# Designing a minibinder against a DUF4265 protein

The target is a DUF4265 domain-containing protein from Corynebacterium nuruki: MQNSGHDSTATTVTVPVDGIPGVGSETLAASCLGGARFVVRSVPCAATDVALGDIVECVTVDGRPHLDRVLVRGGGSTLRIAVEDDDPLVYRRIVEGLTAAGCAVEAVGARMLAVGVPADAPREGLDLLVDQWREGGSVLVAPGYTHPGTTGK

The starting design is a 65-residue helical minibinder: SLMERLKRRAREAGLEGDMAPYFSLFEQAYEKRLHKLGMSEEEAEAHVEEIFDDDFETMIKRFLN

In silico complex, binder last:
């Protein structure tokens, strides 16, 4: 049985942060599928209209692929989390809790995390955990891309 | 305001455009310090800038033109 997968050559794609040209952009890791199609392989930190695991179509600008549109939603969502507690054990517990819930967690800086929430995450448990941290004062949370409910699964 | 000072820092580093969408977490941190922790505007702004300086510099370097 032949492998019918796509070329998974590692590369990057550039995506607009707020959809307005010239305001800002973010570079994401990606796998080339052939032609102008790519799978997003890192968690967007700032972009709000694309998520880890999405398949995107790009146009070439100065020899680099730039997001033109999302072709297929992977079902993932993004959370942006800032850890306010100075205790490094609290930071570690937050990362471990998110990872145990199935999330991809990428550090942006000393406190900010970009969190990729997979389509199959146990959302009730995850949302409760994040809410407990927020109410306890350990984190601040802002959404990135939020995938619509169960209809996109 | 904090947002105006952060925008000015970005412009001085050579970045252009409105950066407000990138700063929602910083705004939440400021509001908490001002309204829930009872800091003055100056104290709240200074505290947020001190605590999140590395994260802001990383955003400038990684995600903006």
């Amino acid at each position: 049985m032949q492998n019918s997968g796509h070329d998974s050559t590692a590369t990057t794609v550039t995506v607009p942060v707020d959809g307005i040209p010239g305001v800002g952009s973010e570079t994401l890791a990606a796998s080339c599928l052939g032609g102008a199609r790519f799978v997003v392989r890192s968690v967007p930190c700032a972009a709000t209209d694309v998520a880890l695991g999405d398949i995107v179509e790009c146009v070439t600008v100065d020899g680099r692929p730039h997001l033109d549109r999302v072709l297929v939603r992977g079902g993932g969502s993004t959370l942006r989390i800032a850890v306010e507690d100075d205790d490094p054990l609290v930071y570690r517990r937050i990362v471990e809790g998110l990872t145990a819930a199935g999330c991809a967690v990428e550090a942006v800086g000393a406190r900010m995390l970009a969190v990729g929430v997979p389509a199959d995450a146990p959302r009730e448990g995850l949302d409760l955990l994040v809410d407990q941290w927020r109410e306890g004062g350990s984190v601040l949370v802002a959404p990135g891309y939020t995938h619509p409910g169960t209809t996109g699964k | 305001s904090l947002m105006e000072r952060l925008k000015r820092r970005a412009r001085e580093a050579g970045l252009e455009g409105d950066m407000a969408p990138y700063f929602s977490l910083f705004e939440q941190a400021y509001e908490k310090r001002l309204h829930k922790l009872g800091m003055s505007e100056e104290e709240a702004e200074a505290h947020v800038e001190e605590i999140f300086d590395d994260d802001f510099e990383t955003m400038i370097k990684r995600f903006l033109n």

The site centers on target strands carrying Arg80, Ala82, Val108, Met112 and Leu140 to Ala142. Around them lie loops bearing Val17, Cys45, Ala46, Glu84 and Gly109 to Arg111. The binder meets this surface with helices 2 and 3.

Nothing here comes from the lab: the structures and the verdict on each change are all computed. Every step modifies the running best, which is initially the starting design.

## Step 1: L25M

The binder's Leu25, on helix 2, nestles against target Arg80, Met112, Leu140, Val141 and Ala142. The predicted consequence of L25M for complex formation is a large loss, so leucine stays.

The variant has no reliable bound structure. Methionine is also hydrophobic, but its flexible, unbranched chain may fill this spot less snugly.

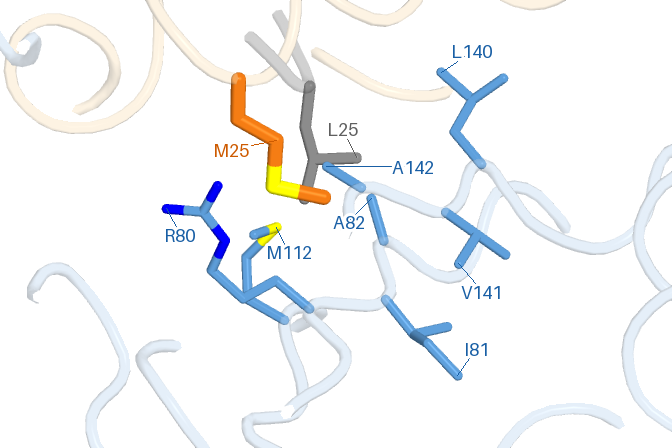
L25M near target Arg80, Met112 and Leu140, with the old side chain gray, the new one orange and target residues blue. Here and below, any dashes link polar atoms that lie close in one sampled model; the discussion ignores those that don't recur across predictions.

## Step 2: E16V

Glu16, early in the binder's helix 2, only grazes target Val23. Put simply, E16V is predicted to make this binder stick much less tightly, and it is dropped.

No convincing complex emerges, which so marginal a contact does not explain. One possibility is that valine, branched close to the backbone, unsettles the helix.

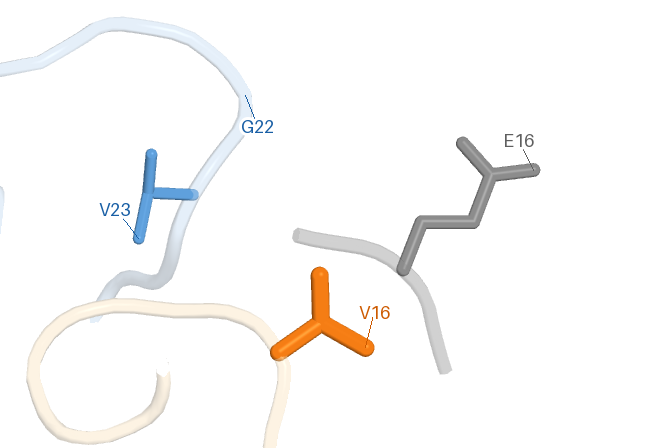
E16V, overlaid on the earlier pose, beside target Gly22 and Val23.

## Step 3: L25N and D55L

The binder's Leu25 sits among target Arg80, Met112 and Leu140 to Ala142. Its Asp55, on helix 3, touches target Gly109 and hydrogen-bonds to the backbone of Ala110, Arg111 and Met112. Due to L25N and D55L, the modelled interaction is severely undermined, and the pair is discarded.

The binder's placement becomes uncertain. Burying a polar asparagine among greasy side chains could be costly, as could losing the aspartate's bonds. This step cannot separate the two.

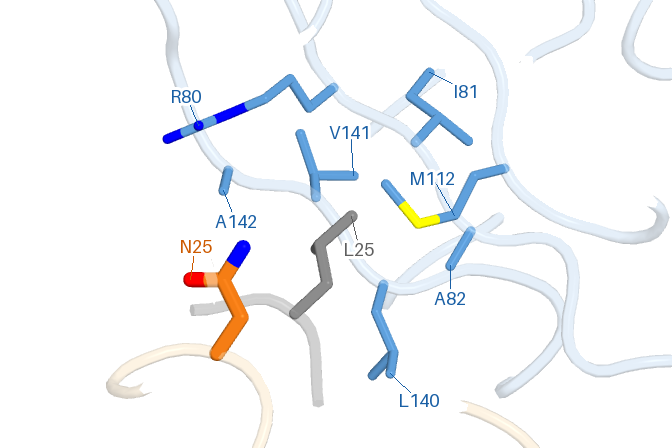
L25N, overlaid on the earlier pose, among target Arg80, Met112 and Leu140.

## Step 4: Y22S and F63W

The binder's Tyr22 rests on target Ala46, while its Phe63, late in helix 3, lies against target Glu26, Cys45 and Val108. In the prediction, the Y22S/F63W variant looks like a far worse binder than the running best, so neither change is kept.

There is no trustworthy pose to inspect. Serine removes a broad ring and tryptophan enlarges another, so a gap, crowding or both could be responsible.

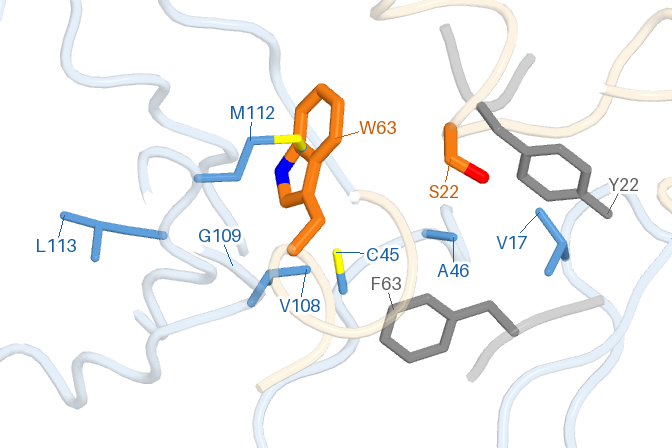
F63W and Y22S, overlaid on the earlier pose, near target Cys45, Ala46 and Val108.

## Step 5: A29M and R62M

The binder's Ala29 hardly reaches target Glu84 and Leu140, and its Arg62 hydrogen-bonds to the backbone of target Val108. For complex formation, the computed result of A29M and R62M is a gain, and this variant becomes the running best.

Met29 now packs against Glu84 and Leu140, while Met62 leans on Val108. The binder's Tyr22 and Leu25 also pick up target Met112 and Ala82, respectively, although helix 3 loses some contacts with Arg111 and Met112. Extra nonpolar packing probably outweighs the lost hydrogen bonds, but neither methionine can be credited alone.

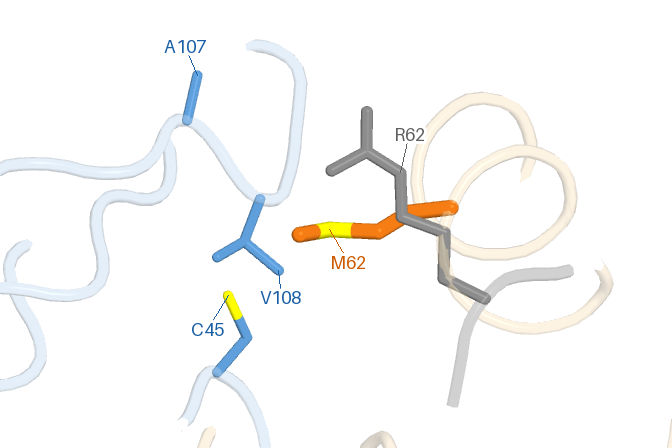
R62M beside target Cys45, Ala107 and Val108.

## Step 6: P21I

Pro21, in the binder's helix 2, touches target Ala46 and Arg80. In short, P21I is expected to loosen the binder's grip greatly, so proline remains.

The variant finds no dependable binding position. Proline's compact ring and constrained backbone may shape this part of the helix in a way isoleucine cannot.

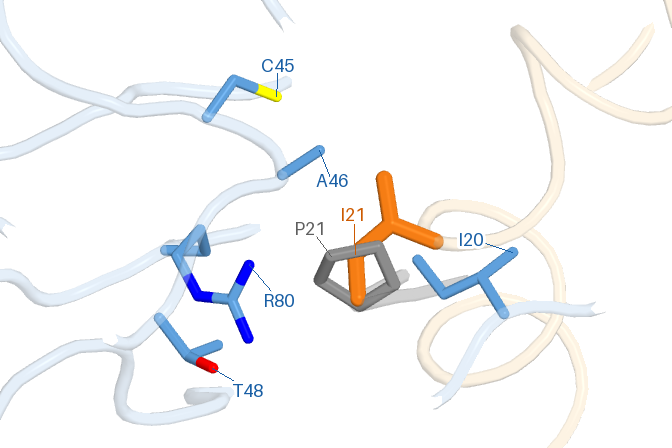
P21I near target Ala46, Thr48 and Arg80.

## Step 7: L25F

The binder's Leu25 now contacts target Arg80, Ala82, Met112 and Leu140 to Ala142. With L25F, the predicted interaction is undermined, and the running best stands.

Phe25 keeps all those neighbors and adds target Ile81. However, the binder's Gln28 loses its hydrogen bond to the target's Val141 backbone, and its Met59 comes off target Met112. The larger ring seems to fit at the expense of surrounding contacts.

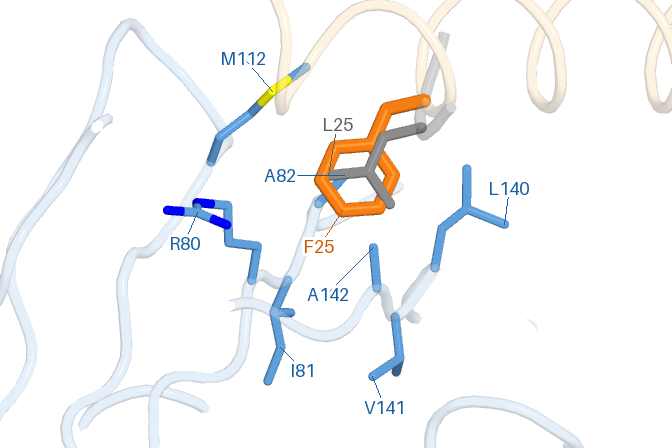
L25F among target Arg80, Ile81, Ala82, Met112 and Leu140.

## Step 8: R33Q and F63I

The binder's Arg33 forms a salt bridge with target Glu84, and its Phe63 covers target Cys45, Ala46 and Val108. As modelled, R33Q/F63I looks like a much poorer binder than the running best and is set aside.

No clear docking arrangement results. Neutral glutamine cannot form the salt bridge, and isoleucine offers less surface than the ring. Either could account for the drop.

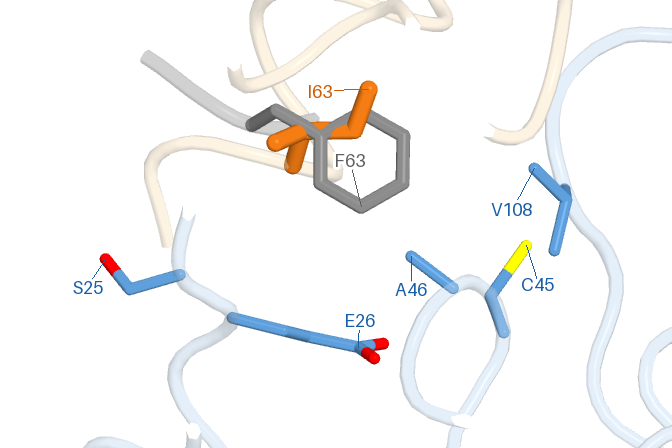
F63I near target Glu26, Cys45, Ala46 and Val108.

## Step 9: M59I

Met59, on the binder's helix 3, lies across target Val108 and Met112. The expected effect of M59I on complex formation is a loss, so methionine is retained.

Ile59 only brushes Val108. The binder's Met29 also leaves target Glu84, and its Asp55 loses a hydrogen bond to the target's Arg111 backbone. The shorter, branched side chain apparently lacks the necessary reach.

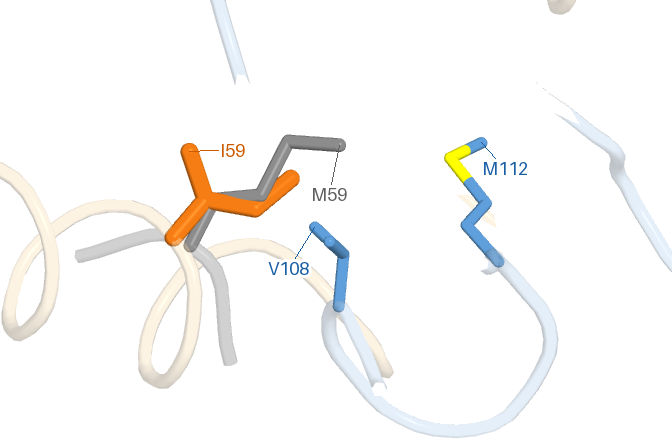
M59I facing target Val108 and Met112.

## Step 10: D55L

The binder's Asp55 touches target Gly109 and hydrogen-bonds to the backbone of Ala110 and Arg111. Simply put, D55L on its own is predicted to make the binder stick more tightly, and it joins the running best.

Leu55 packs against target Met112. The binder's Asp54 now bonds to the target's Ala110 backbone, and its Thr58 and Phe63 gain target Val108 and Glu26, respectively, while helix 2 sheds a few contacts.

Leucine plausibly suits Met112 better than a charge does, with Asp54 taking over some polar work. This points to L25N as the problem in step 3, though the surrounding design has since changed.

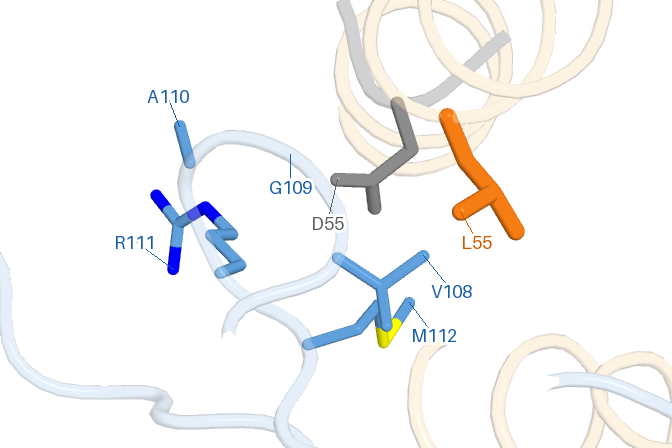
D55L beside target Gly109, Ala110, Arg111 and Met112.

## Step 11: T58L

The binder's Thr58 sits against target Val108 and Gly109. Owing to T58L, the computed interaction is badly weakened, and threonine stays.

The complex can no longer be placed with confidence. Packing against glycine means lying close to the target's backbone, which may leave no room for leucine.

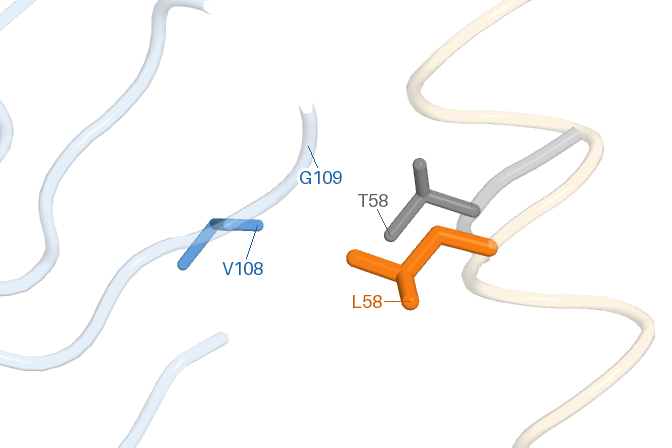
T58L next to target Val108 and Gly109.

## Step 12: Y22D

The binder's Tyr22 now packs against target Cys45, Arg80 and Met112, and hydrogen-bonds to the Cys45 backbone. The Y22D variant is predicted to be a far worse binder than the running best and is not carried forward.

No credible bound structure appears. Aspartate might in principle pair with Arg80, but it probably cannot replace the ring's reach and packing. Serine, tried alongside F63W in step 4, lacks those too.

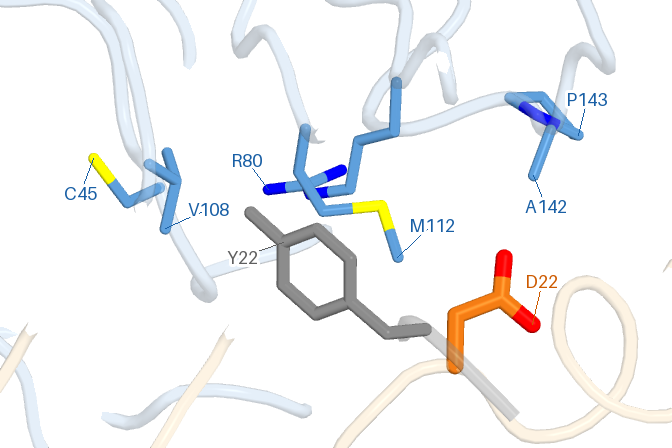
Y22D, overlaid on the earlier pose, near target Cys45, Arg80 and Met112.

## Step 13: M29R

The binder's Met29 rests on target Leu140. The modelled consequence of M29R for complex formation is a heavy loss, leaving the running best unchanged.

The variant has no well-defined pose. Although target Glu84 is nearby, arginine would bring charge against a hydrophobic residue, and near the binder's already positive Lys32 and Arg33.

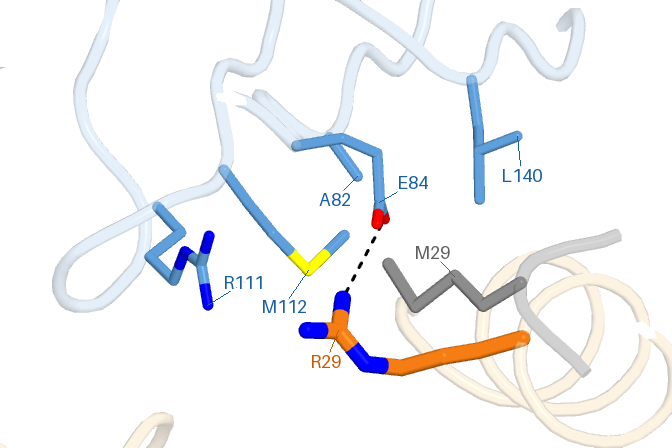
M29R near target Glu84, Arg111 and Leu140.

## Step 14: M29W

Here tryptophan replaces the binder's Met29, the residue lying on target Leu140. In plain terms, M29W is expected to make the binder hold on far less tightly, so Met29 stays.

Again the binding position is unresolved. Tryptophan is hydrophobic but wide and rigid. Together with arginine, it suggests that this space suits a slim, uncharged side chain.

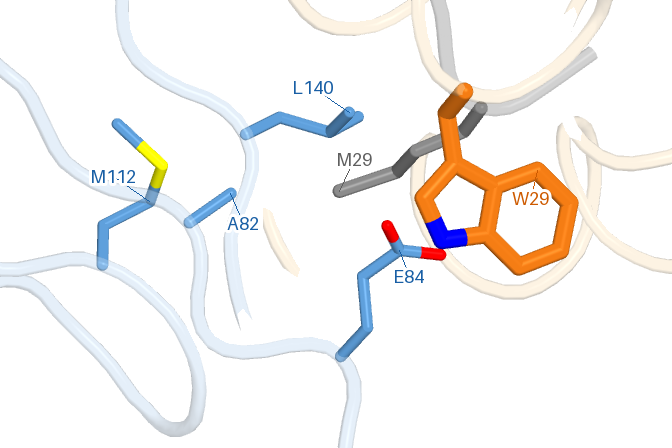
M29W among target Ala82, Glu84, Met112 and Leu140.

## Step 15: L25A and F63Y

The binder's Leu25 contacts target Arg80, Ala82 and Leu140 to Ala142, while its Phe63 touches target Glu26. Due to L25A and F63Y, the predicted interaction is greatly undermined, and both are dropped.

No reliable complex is obtained. Alanine would likely leave a central cavity, consistent with position 25's sensitivity, but the added tyrosine hydroxyl may contribute too.

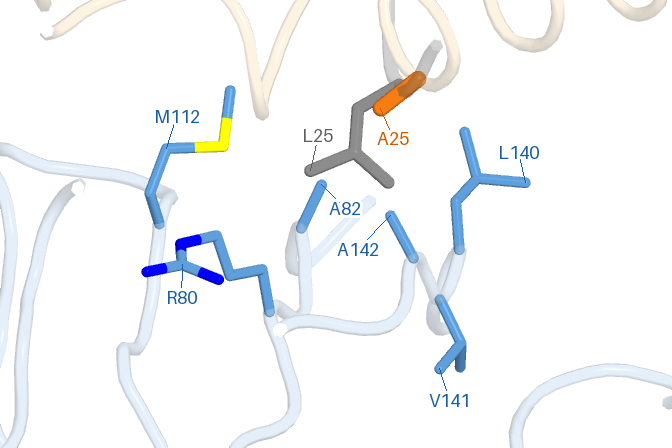
L25A, overlaid on the earlier pose, among target Arg80, Ala82 and Leu140.

## Step 16: D18Q

Asp18, on the binder's helix 2, only skims target Val17, Gly24, Ser25 and Ala46. The D18Q variant looks, by prediction, like a better binder than the running best and takes its place.

Gln18 packs against Val17 and Ala46 and hydrogen-bonds to the Ser25 backbone. Its extra length and neutral amide probably turn a glancing approach into useful contact.

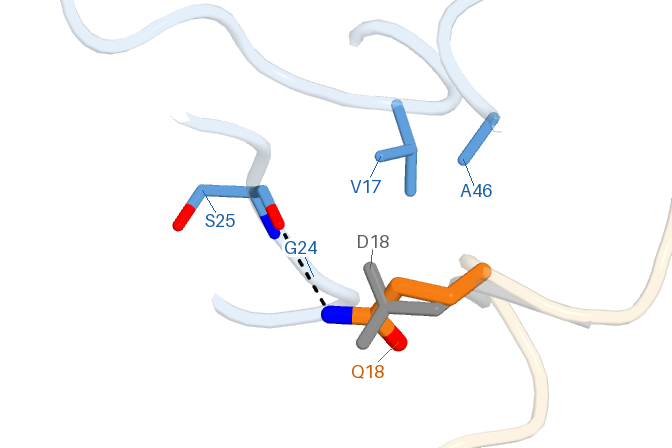
D18Q near target Val17, Gly24, Ser25 and Ala46.

## Step 17: L25I and Q28F

The binder's Leu25 touches target Arg80, Ala82 and Leu140 to Ala142. Its Gln28 lies on target Leu140 and hydrogen-bonds to the Val141 backbone. The computed effect of L25I and Q28F on complex formation is a loss, so neither is adopted.

Ile25 reaches only Ala82 and Ala142, while Phe28 keeps Leu140 but gives up the hydrogen bond. The binder's Pro21 loses target Thr48, and its Tyr22 loses a bond to target Arg80. New contacts from the binder's Met29 and Phe63 apparently fail to compensate, and the two changes' shares cannot be separated.

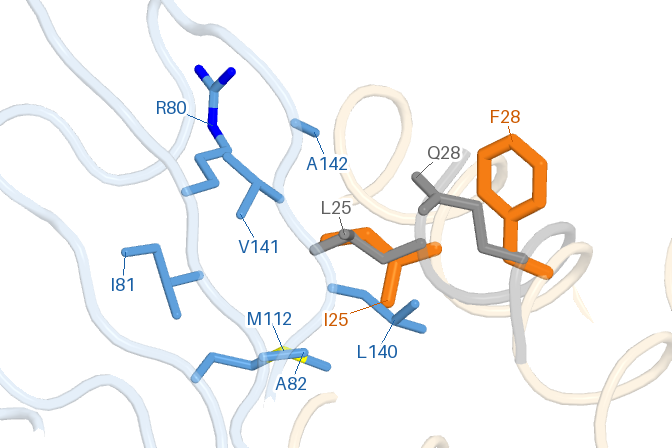
L25I and Q28F near target Ala82, Leu140, Val141 and Ala142.

## The best design

The overall best comes from step 16 and carries D18Q, A29M, D55L and R62M. It is predicted to bind far better than the starting design, with a confidently modelled interface.

Its sequence is: SLMERLKRRAREAGLEGQMAPYFSLFEQMYEKRLHKLGMSEEEAEAHVEEIFDDLFETMIKMFLN

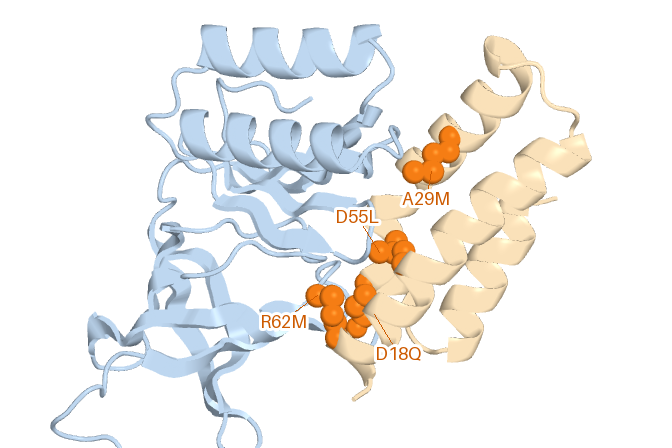
The whole final complex, with the target pale blue, the binder pale orange and side chains that differ from the start as orange spheres.

## What this target wants

On the binder's helix 2, the predictions favor Leu25 at the center, against target Arg80, Ala82 and Leu140 to Ala142. Beside it they favor compact Pro21, aromatic Tyr22 reaching target Cys45, Arg80 and Met112, and slender Met29 on target Leu140.

On helix 3, they favor Leu55 against target Met112, small Thr58 against target Gly109, and methionine over isoleucine at 59. Met62 and Phe63 also make contact, but neither position was changed alone.

Polar groups serve the edges. The binder's Gln18, Gln28 and Asp54 hydrogen-bond to the target backbone at Ser25, Val141 and Ala110, while its Lys32 and Arg33 pair with target Glu84. Of these, only Gln18 was tested in isolation.

The predictions argue against replacing Leu25 even with similar hydrophobes, putting aspartate at 22 or arginine at 29, adding bulk at 21, 29 or 58, and placing valine at 16. Hydrophobicity appears to help only where the shape also fits.